# Designing a minibinder against the Elstera TfoX N-terminal domain-containing protein

Target, a TfoX N-terminal domain-containing protein from Elstera (possibly one domain of it): MAKPLPAPVSAAVLLLQVCLADQGEVRPRGMFGGYGFYLDDKIFGLWLYDGLFLKVDAQTKARFADAGFSPFDYTNDKGTLVTMPYYRIPMDQQAPDTLGPWVRLAVDAAKRSPSKVKKR

Starting design, an 88-residue minibinder: GLGEIREFKLVAPEEYVNHEYAIAQEGDNSSSIYYYKSGKIPGQLWEYNKKTRIVRKYRILERKVRRKKKKYYFILRAELVKVTKNNQ

Backbone model:
């Protein structure tokens, strides 16, 4: 029925689940261009362009930027630069003990975000 | 319990042998992530049990490398150092 997850996406889900084992189940969902990662129906991360991105907000963005992580930008169909509130986590920061604090910040940012209307 | 010794066998592409990597492997009841940094003794492994949602962290005591059919296998002798349970 559903396609199997690509191996890198399955690995990312497992990595995030290890970081959040005491918080609940991490669920991936397909989206245009990649996958979203959810905890309690709140998106906190992305898999795009063979990379892991974690959600930020006004309270956390500076910490990700100060660590040297880069935001996700794209140019939309109107030629406008759009900066998504997600920062890429380099591979050398993805050991679970190192990644965990960043993942927790992303989940906290997701919790502060207004709830989306569920699609029927 | 803590201190318990186990063996893990993981499949990895050839380039993983000498680089800093996280290697993930899905099993029927559990999944594992092995993190290895080049130049350090053999790294750490986290096992996630899908049914209990318990995470077990292991310190790797010894890594052996086996090659079969152009694939590399890590044979890991591992000591349990931490247990984390979801919903505690």
């Amino acid at each position: 029925m559903a396609k199997p997850l690509p191996a890198p996406v399955s690995a990312a889900v497992l990595l995030l689940q290890v970081c959040l084992a005491d918080q609940g189940e991490v669920r991936p969902r397909g989206m245009f261009g990649g996958y979203g990662f959810y905890l309690d129906d709140k998106i906190f991360g992305l898999w795009l362009y063979d990379g892991l991105f974690l959600k930020v907000d006004a309270q956390t963005k500076a910490r990700f930027a100060d660590a040297g992580f880069s935001p996700f930008d794209y140019t939309n169909d109107k030629g406008t630069l759009v900066t998504m509130p997600y920062y890429r986590i380099p591979m050398d920061q993805q050991a679970p003990d190192t990644l965990g604090p960043w993942v927790r910040l992303a989940v906290d940012a997701a919790k502060r975000s207004p709830s989306k209307v569920k699609k029927r | 319990g803590l201190g318990e010794i186990r063996e893990f066998k993981l499949v990895a592409p050839e380039e993983y042998v000498n680089h800093e990597y996280a290697i993930a492997q899905e099993g029927d009841n559990s999944s594992s992530i092995y993190y290895y940094k080049s130049g350090k003794i053999p790294g750490q492994l986290w096992e996630y049990n899908k049914k209990t949602r318990i995470v077990r962290k292991y310190r790797i005591l010894e890594r052996k490398v086996r090659r079969k059919k152009k694939k590399y296998y890590f044979i890991l002798r591992a000591e349990l150092v931490k247990v984390t349970k979801n919903n505690q």

The binder's strands lie against a target helix presenting Ala11, Leu14, Leu15, Gln17, Val18 and Ala21, and reach a second patch at Ala95, Pro96 and Asp97. All structures and binding changes here come from a prediction model, with nothing measured in the lab. Each round is compared with the baseline, the best design so far.

## Round 1: R53F

With R53F, the modelled interaction gets much weaker. Binder Arg53, on strand 5, only grazes target Ala21 and Gly24, yet an aromatic ring here leaves the model unable to place the binder reliably. Such light contacts do not explain the loss.

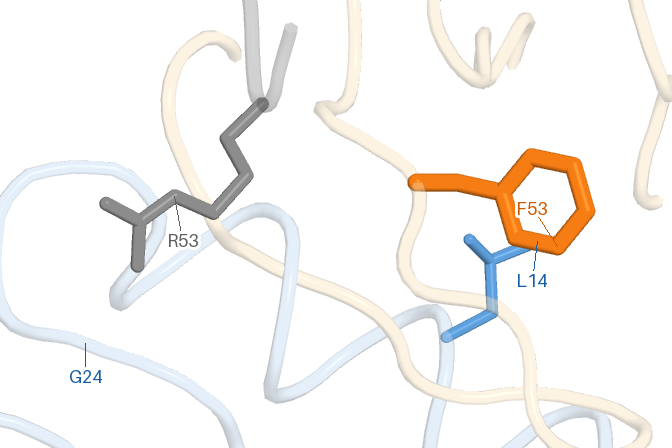
R53F laid onto the earlier pose near target Leu14 and Gly24, with the old side chain gray, the new one orange and target residues blue. Only one of the repeated predictions is pictured each time, with dashes for its possible hydrogen bonds; the text follows the consensus of the predictions, so the two can differ.

## Round 2: R53L

R53L makes the design less likely to bind, by the model. Leucine keeps no consistent hold on the target. Since both hydrophobic replacements lose ground, this edge position may prefer a long, charged side chain.

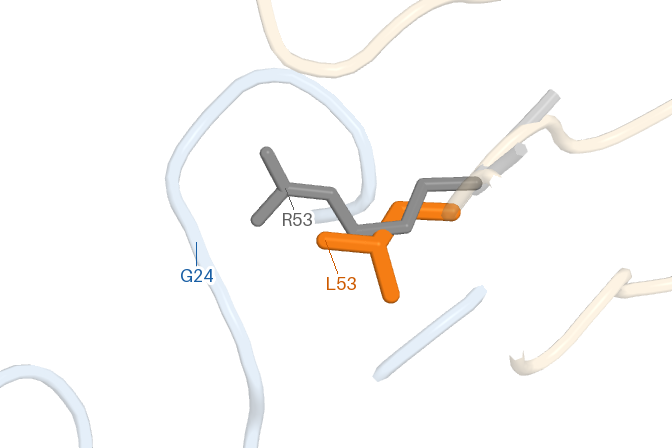
R53L beside target Gly24.

## Round 3: S31Y, Y48E, K85Y, N87R

Together, S31Y, Y48E, K85Y and N87R sharply weaken the modelled interaction. In the baseline, binder Ser31 and Tyr48 rest on target Leu14, with Tyr48 also meeting Gln17, while loop residues Lys85 and Asn87 brush target Asp22. The variant has no dependable placement. Burying a glutamate against leucine could be costly, but no single substitution can be blamed.

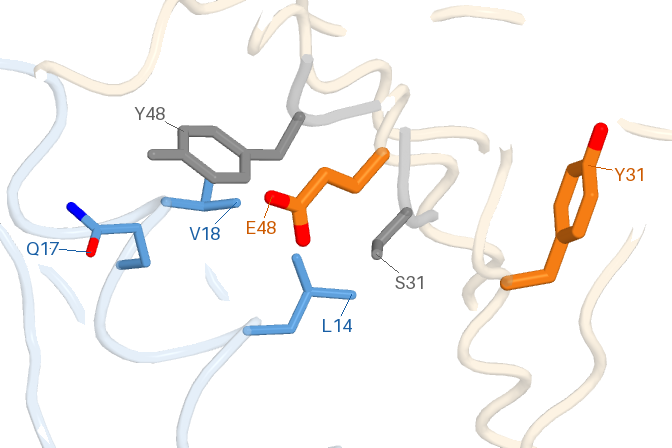
Y48E and S31Y near target Leu14, Gln17 and Val18.

## Round 4: Y48S

Y48S leaves the design far less likely to bind, by the model. Serine is probably too short to cover target Leu14 and Gln17 from strand 4 as the tyrosine ring does, and the binder's position becomes uncertain.

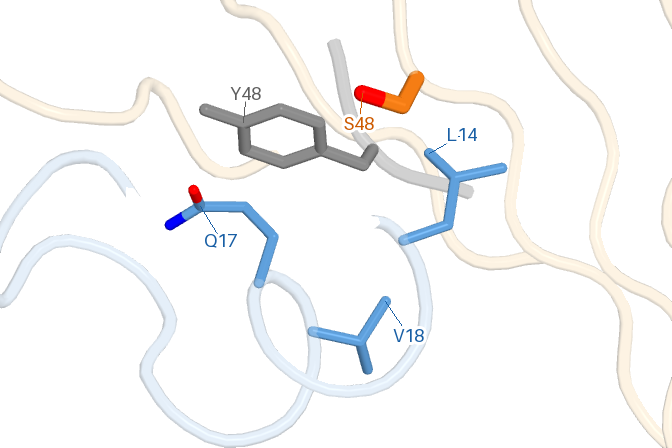
Y48S facing target Leu14, Gln17 and Val18.

## Round 5: W46Y, N86W

With W46Y and N86W, the modelled interaction is essentially unchanged. Binder Tyr46 keeps tryptophan's contacts with target Val18 and Pro96 and adds a hydrogen bond to Asp97. Binder Trp86 still lies against target Ala21 and Asp22 but lacks asparagine's hydrogen bonds to the backbone of Ala21, Gln23 and Gly24.

The binder also shifts: its Ser32 and Tyr34 take over target Leu14 from Ser31 and Ile33. Gains and losses may cancel, and neither substitution is kept.

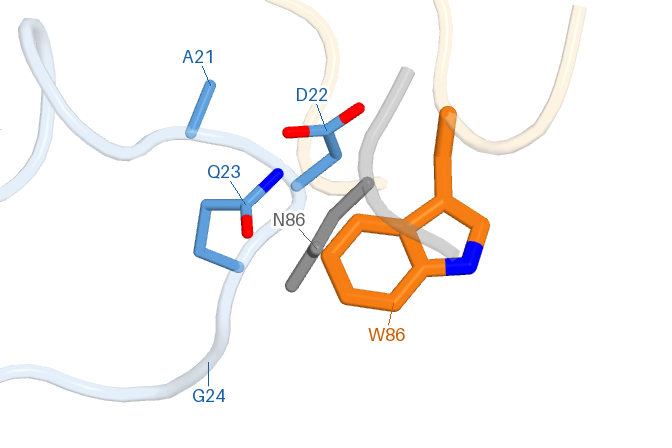
N86W beside target Ala21, Asp22, Gln23 and Gly24.

## Round 6: Y48N

Y48N weakens the modelled interaction greatly. With a small amide replacing the ring over target Leu14 and Gln17, no reliable binding arrangement emerges. As with serine, the likely cause is lost nonpolar surface.

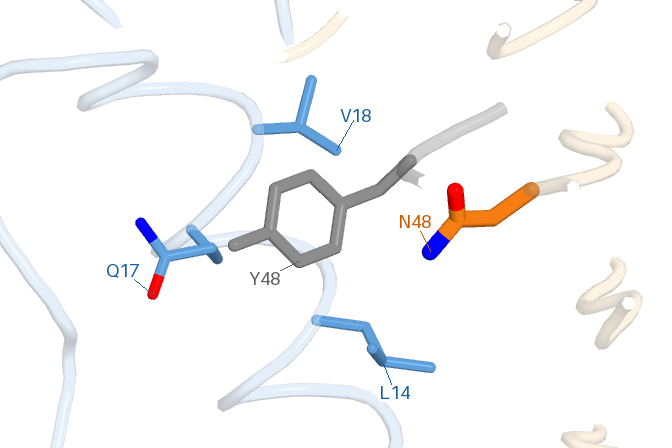
Y48N facing target Leu14, Gln17 and Val18.

## Round 7: S31L

After S31L, the design is much less likely to bind, by the model. Binder Ser31, on strand 3, sits against target Leu14. Leucine might seem a natural partner, but the model no longer settles on a placement, perhaps because there is too little room.

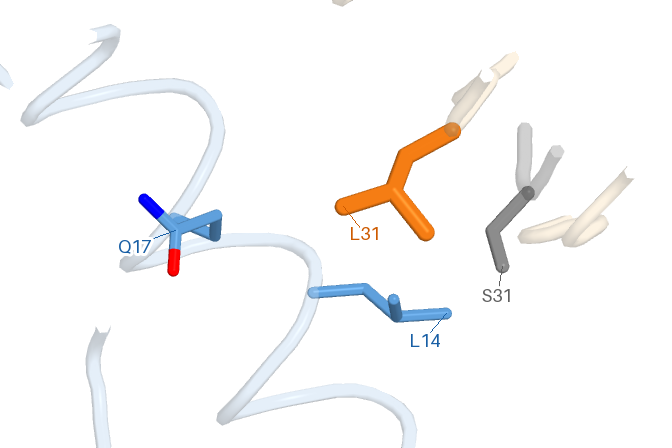
S31L near target Leu14 and Gln17.

## Round 8: E20S

E20S strengthens the modelled interaction and becomes the baseline. Binder Glu20, on strand 2, skims target Asp92, whereas serine skims Met91. Removing a negative charge beside aspartate plausibly relieves repulsion. Elsewhere, binder Tyr48 gains contact with target Ala21, and binder Asn86 loses its hydrogen bond to target Gly24.

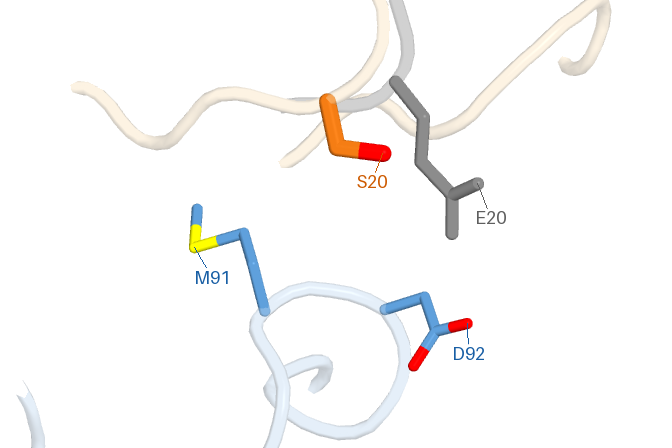
E20S beside target Met91 and Asp92.

## Round 9: R77K

The modelled interaction gets much weaker with R77K. Binder Arg77, on strand 6, has no lasting target contact, and lysine preserves its charge, yet the placement becomes unreliable. The contacts offer no explanation.

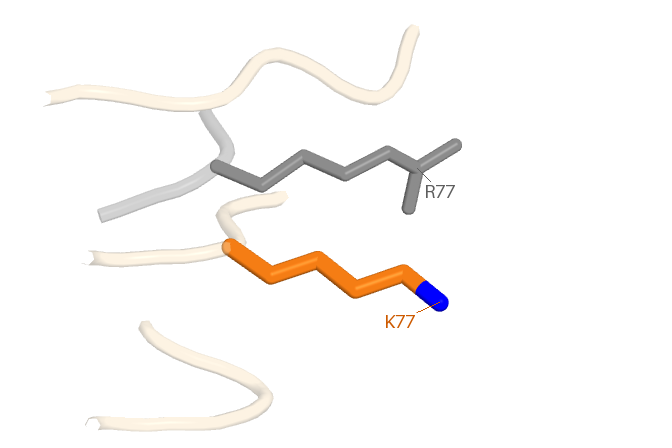
R77K, with no target residue close enough to draw.

## Round 10: G39L, W46Y

Pairing G39L with W46Y makes binding less likely, by the model. Binder Tyr46 hydrogen-bonds to target Asp97 and touches Pro96 but loses Val18, while binder Tyr48 trades target Ala21 for Val18. Binder position 39 stays off the interface. Replacing its glycine could strain the loop, though the two effects cannot be separated.

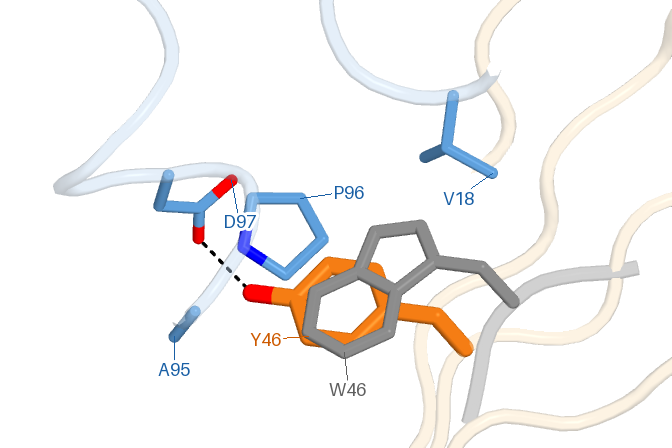
W46Y among target Val18, Ala95, Pro96 and Asp97.

## Round 11: V55S, N86E

V55S and N86E produce a far weaker modelled interaction, with no trustworthy placement. Serine removes binder Val55's nonpolar contact with target Val18 and Ala21. Glutamate puts a negative charge where binder Asn86 now only brushes target Asp22. Either could contribute.

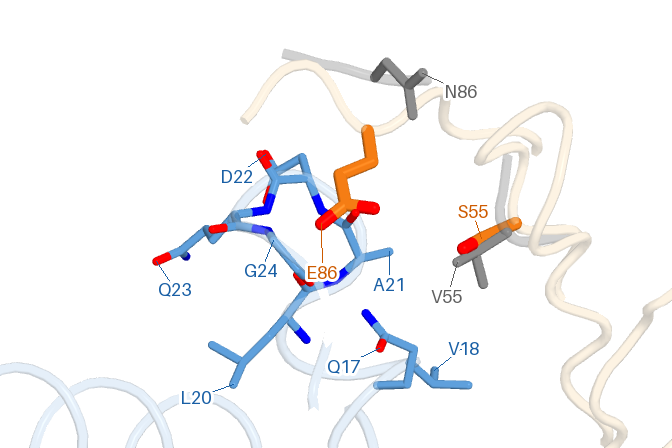
V55S and N86E laid onto the earlier pose near target Val18, Ala21 and Asp22.

## Round 12: Y16F, Y34A, Y48N, V55P

Carrying Y16F, Y34A, Y48N and V55P, the design is far less likely to bind, by the model. Binder Tyr16 and Tyr34 lightly touch target Ala7 and Leu14, respectively, while binder Tyr48 and Val55 together cover Leu14, Gln17, Val18 and Ala21. The variant cannot be placed with confidence. Y48N is already damaging alone, and proline may also disrupt strand 5.

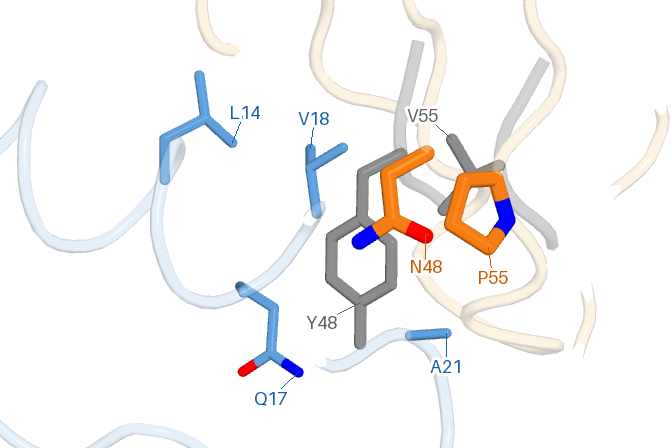
Y48N and V55P facing target Leu14, Gln17, Val18 and Ala21.

## Round 13: A24L, Y34Q

A24L with Y34Q greatly weakens the modelled interaction. In this baseline, binder Ala24 has no persistent contact and Tyr34 only skims target Leu14. The variant's position is uncertain. Crowding by leucine or loss of the ring might be responsible, but these sparse contacts cannot tell us.

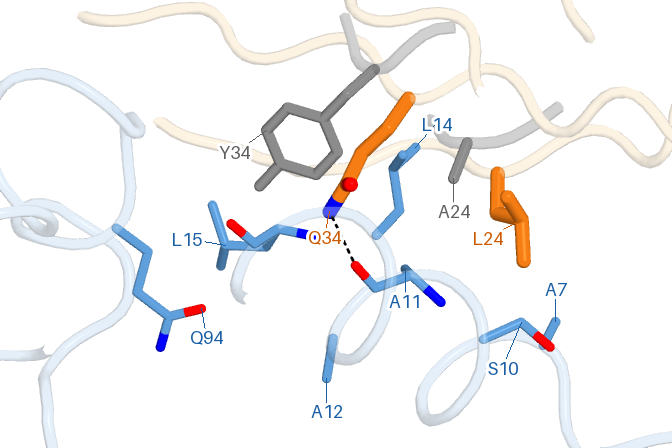
Y34Q and A24L near target Ala11, Leu14 and Leu15.

## Round 14: S20R, Y48F, R53Q, K57L

Combining S20R, Y48F, R53Q and K57L makes binding much less likely, by the model. Binder Arg20 lies against target Met91 but approaches the like-charged target Arg88, and binder Leu57 cannot form lysine's salt bridge to target Asp97.

As the binder shifts, its Phe48 meets target Val18 instead of Leu14, Gln17 and Ala21, and its Gln53 loses the light touch on Ala21. New contacts with target Ala11 and Leu15 evidently do not compensate.

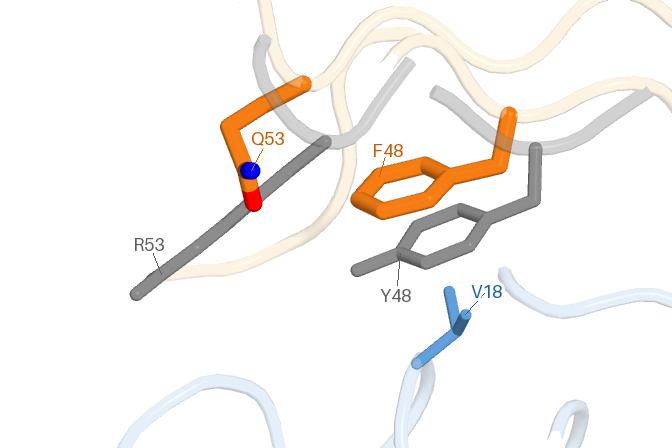
Y48F and R53Q with target Val18, the old binder laid onto the new pose.

## Round 15: K9L, E14P, P42E, K71V

With K9L, E14P, P42E and K71V, the modelled interaction gets stronger, and all four join the baseline. None of these binder positions holds a target contact before or after. However, binder Ser20 now rests on target Asp92, and binder Tyr36 hydrogen-bonds to that residue's backbone. The effect is presumably indirect, perhaps through the binder's fold, and belongs to the set as a whole.

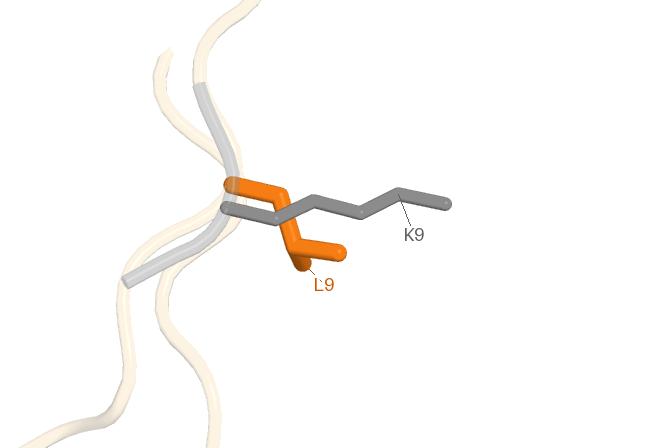
K9L, with no target residue close enough to draw.

## Round 16: K37I

K37I makes the modelled interaction far weaker. Binder Lys37 follows Tyr36 on strand 3 but has no stable target contact itself. The model loses confidence in the placement, for reasons the contacts do not reveal.

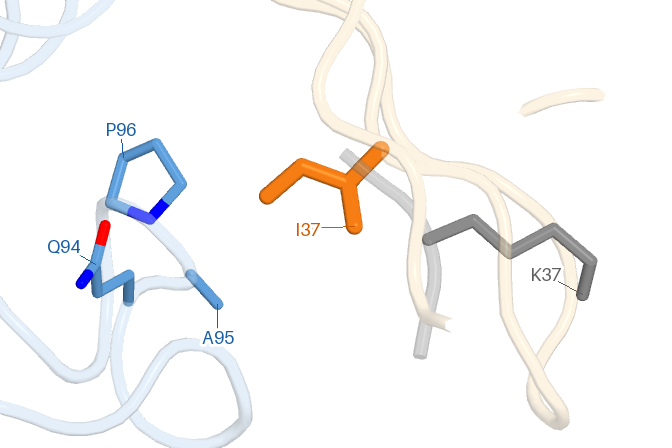
K37I laid onto the earlier pose near target Gln94, Ala95 and Pro96.

## Round 17: K57R

The K57R design is less likely to bind, by the model. Arginine retains the salt bridge from strand 5 to target Asp97, so charge alone does not account for the result. Lysine's slimmer tip may fit better.

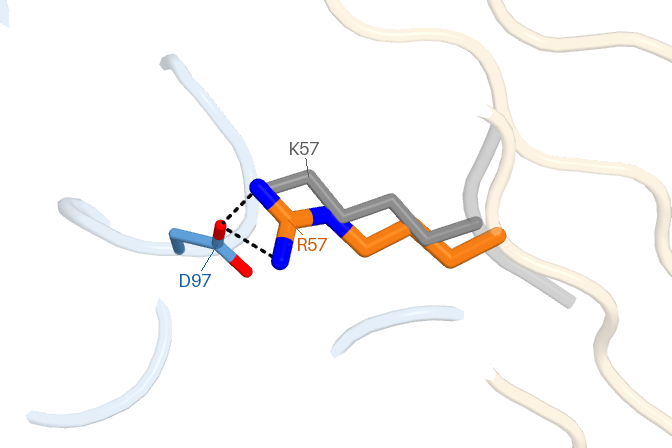
K57R beside target Asp97.

## Round 18: W46Y, R77K

W46Y and R77K together strengthen the modelled interaction, and both are kept. Binder Tyr46 preserves contact with target Val18 and Pro96 while its hydroxyl hydrogen-bonds to Asp97. Binder Gln44 gains contact with target Ala95 and Pro96, and binder Tyr36 with target Met91. Binder Lys77 remains off the interface.

R77K alone is very unfavorable in an earlier baseline, and W46Y is never tested alone, so the gain appears to depend on context.

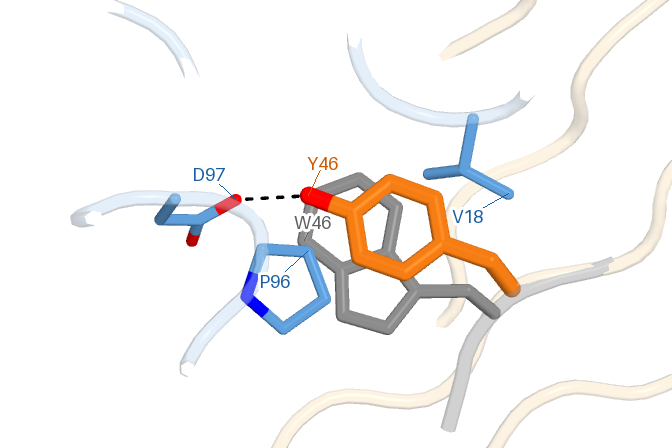
W46Y among target Val18, Pro96 and Asp97.

## The resulting design

The round 18 design is the best overall. It carries K9L, E14P, E20S, P42E, W46Y, K71V and R77K, has a confidently modelled interface, and is predicted to be far more likely to bind than the start.

Final design: GLGEIREFLLVAPPEYVNHSYAIAQEGDNSSSIYYYKSGKIEGQLYEYNKKTRIVRKYRILERKVRRKKKVYYFILKAELVKVTKNNQ

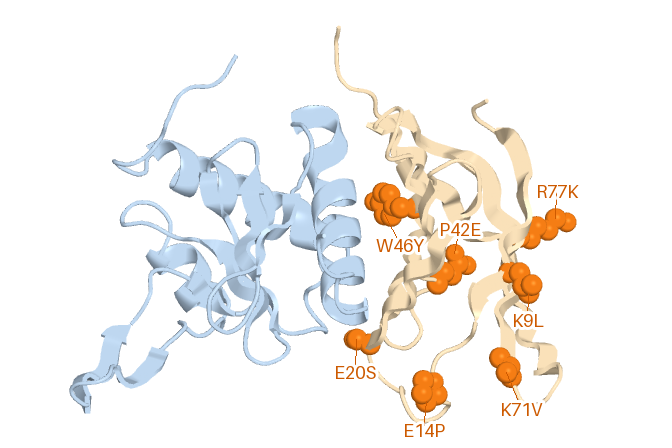
The final complex, with the target pale blue, the binder pale orange and side chains that differ from the start as orange spheres.

## What this target wants from a binder

The predictions favor aromatic and nonpolar cover for the target helix. Binder Tyr48 lies on target Leu14 and Gln17, binder Tyr34 on Leu14, Leu15 and Pro96, and binder Val55 on Val18 and Ala21. The evidence is clearest at position 48, where serine and asparagine each sharply weaken predicted binding. The binder's small Ala24, Ser32 and Thr84 complete this surface.

At the second patch, the predictions favor packing combined with polar bonds. Target Asp97 receives a salt bridge from binder Lys57, a hydrogen bond from Tyr46 and a backbone hydrogen bond from Gln44. Binder Tyr36 bonds to the backbone of target Met91 and Asp92, and a small, neutral serine suits binder position 20 beside them.

In the binder, the model disfavors glutamate at 20, leucine at 31, isoleucine at 37, small polar residues at 48, phenylalanine or leucine at 53, and arginine at 57. Positions away from the interface can also change predicted binding greatly, so substitutions there need checking in each new baseline.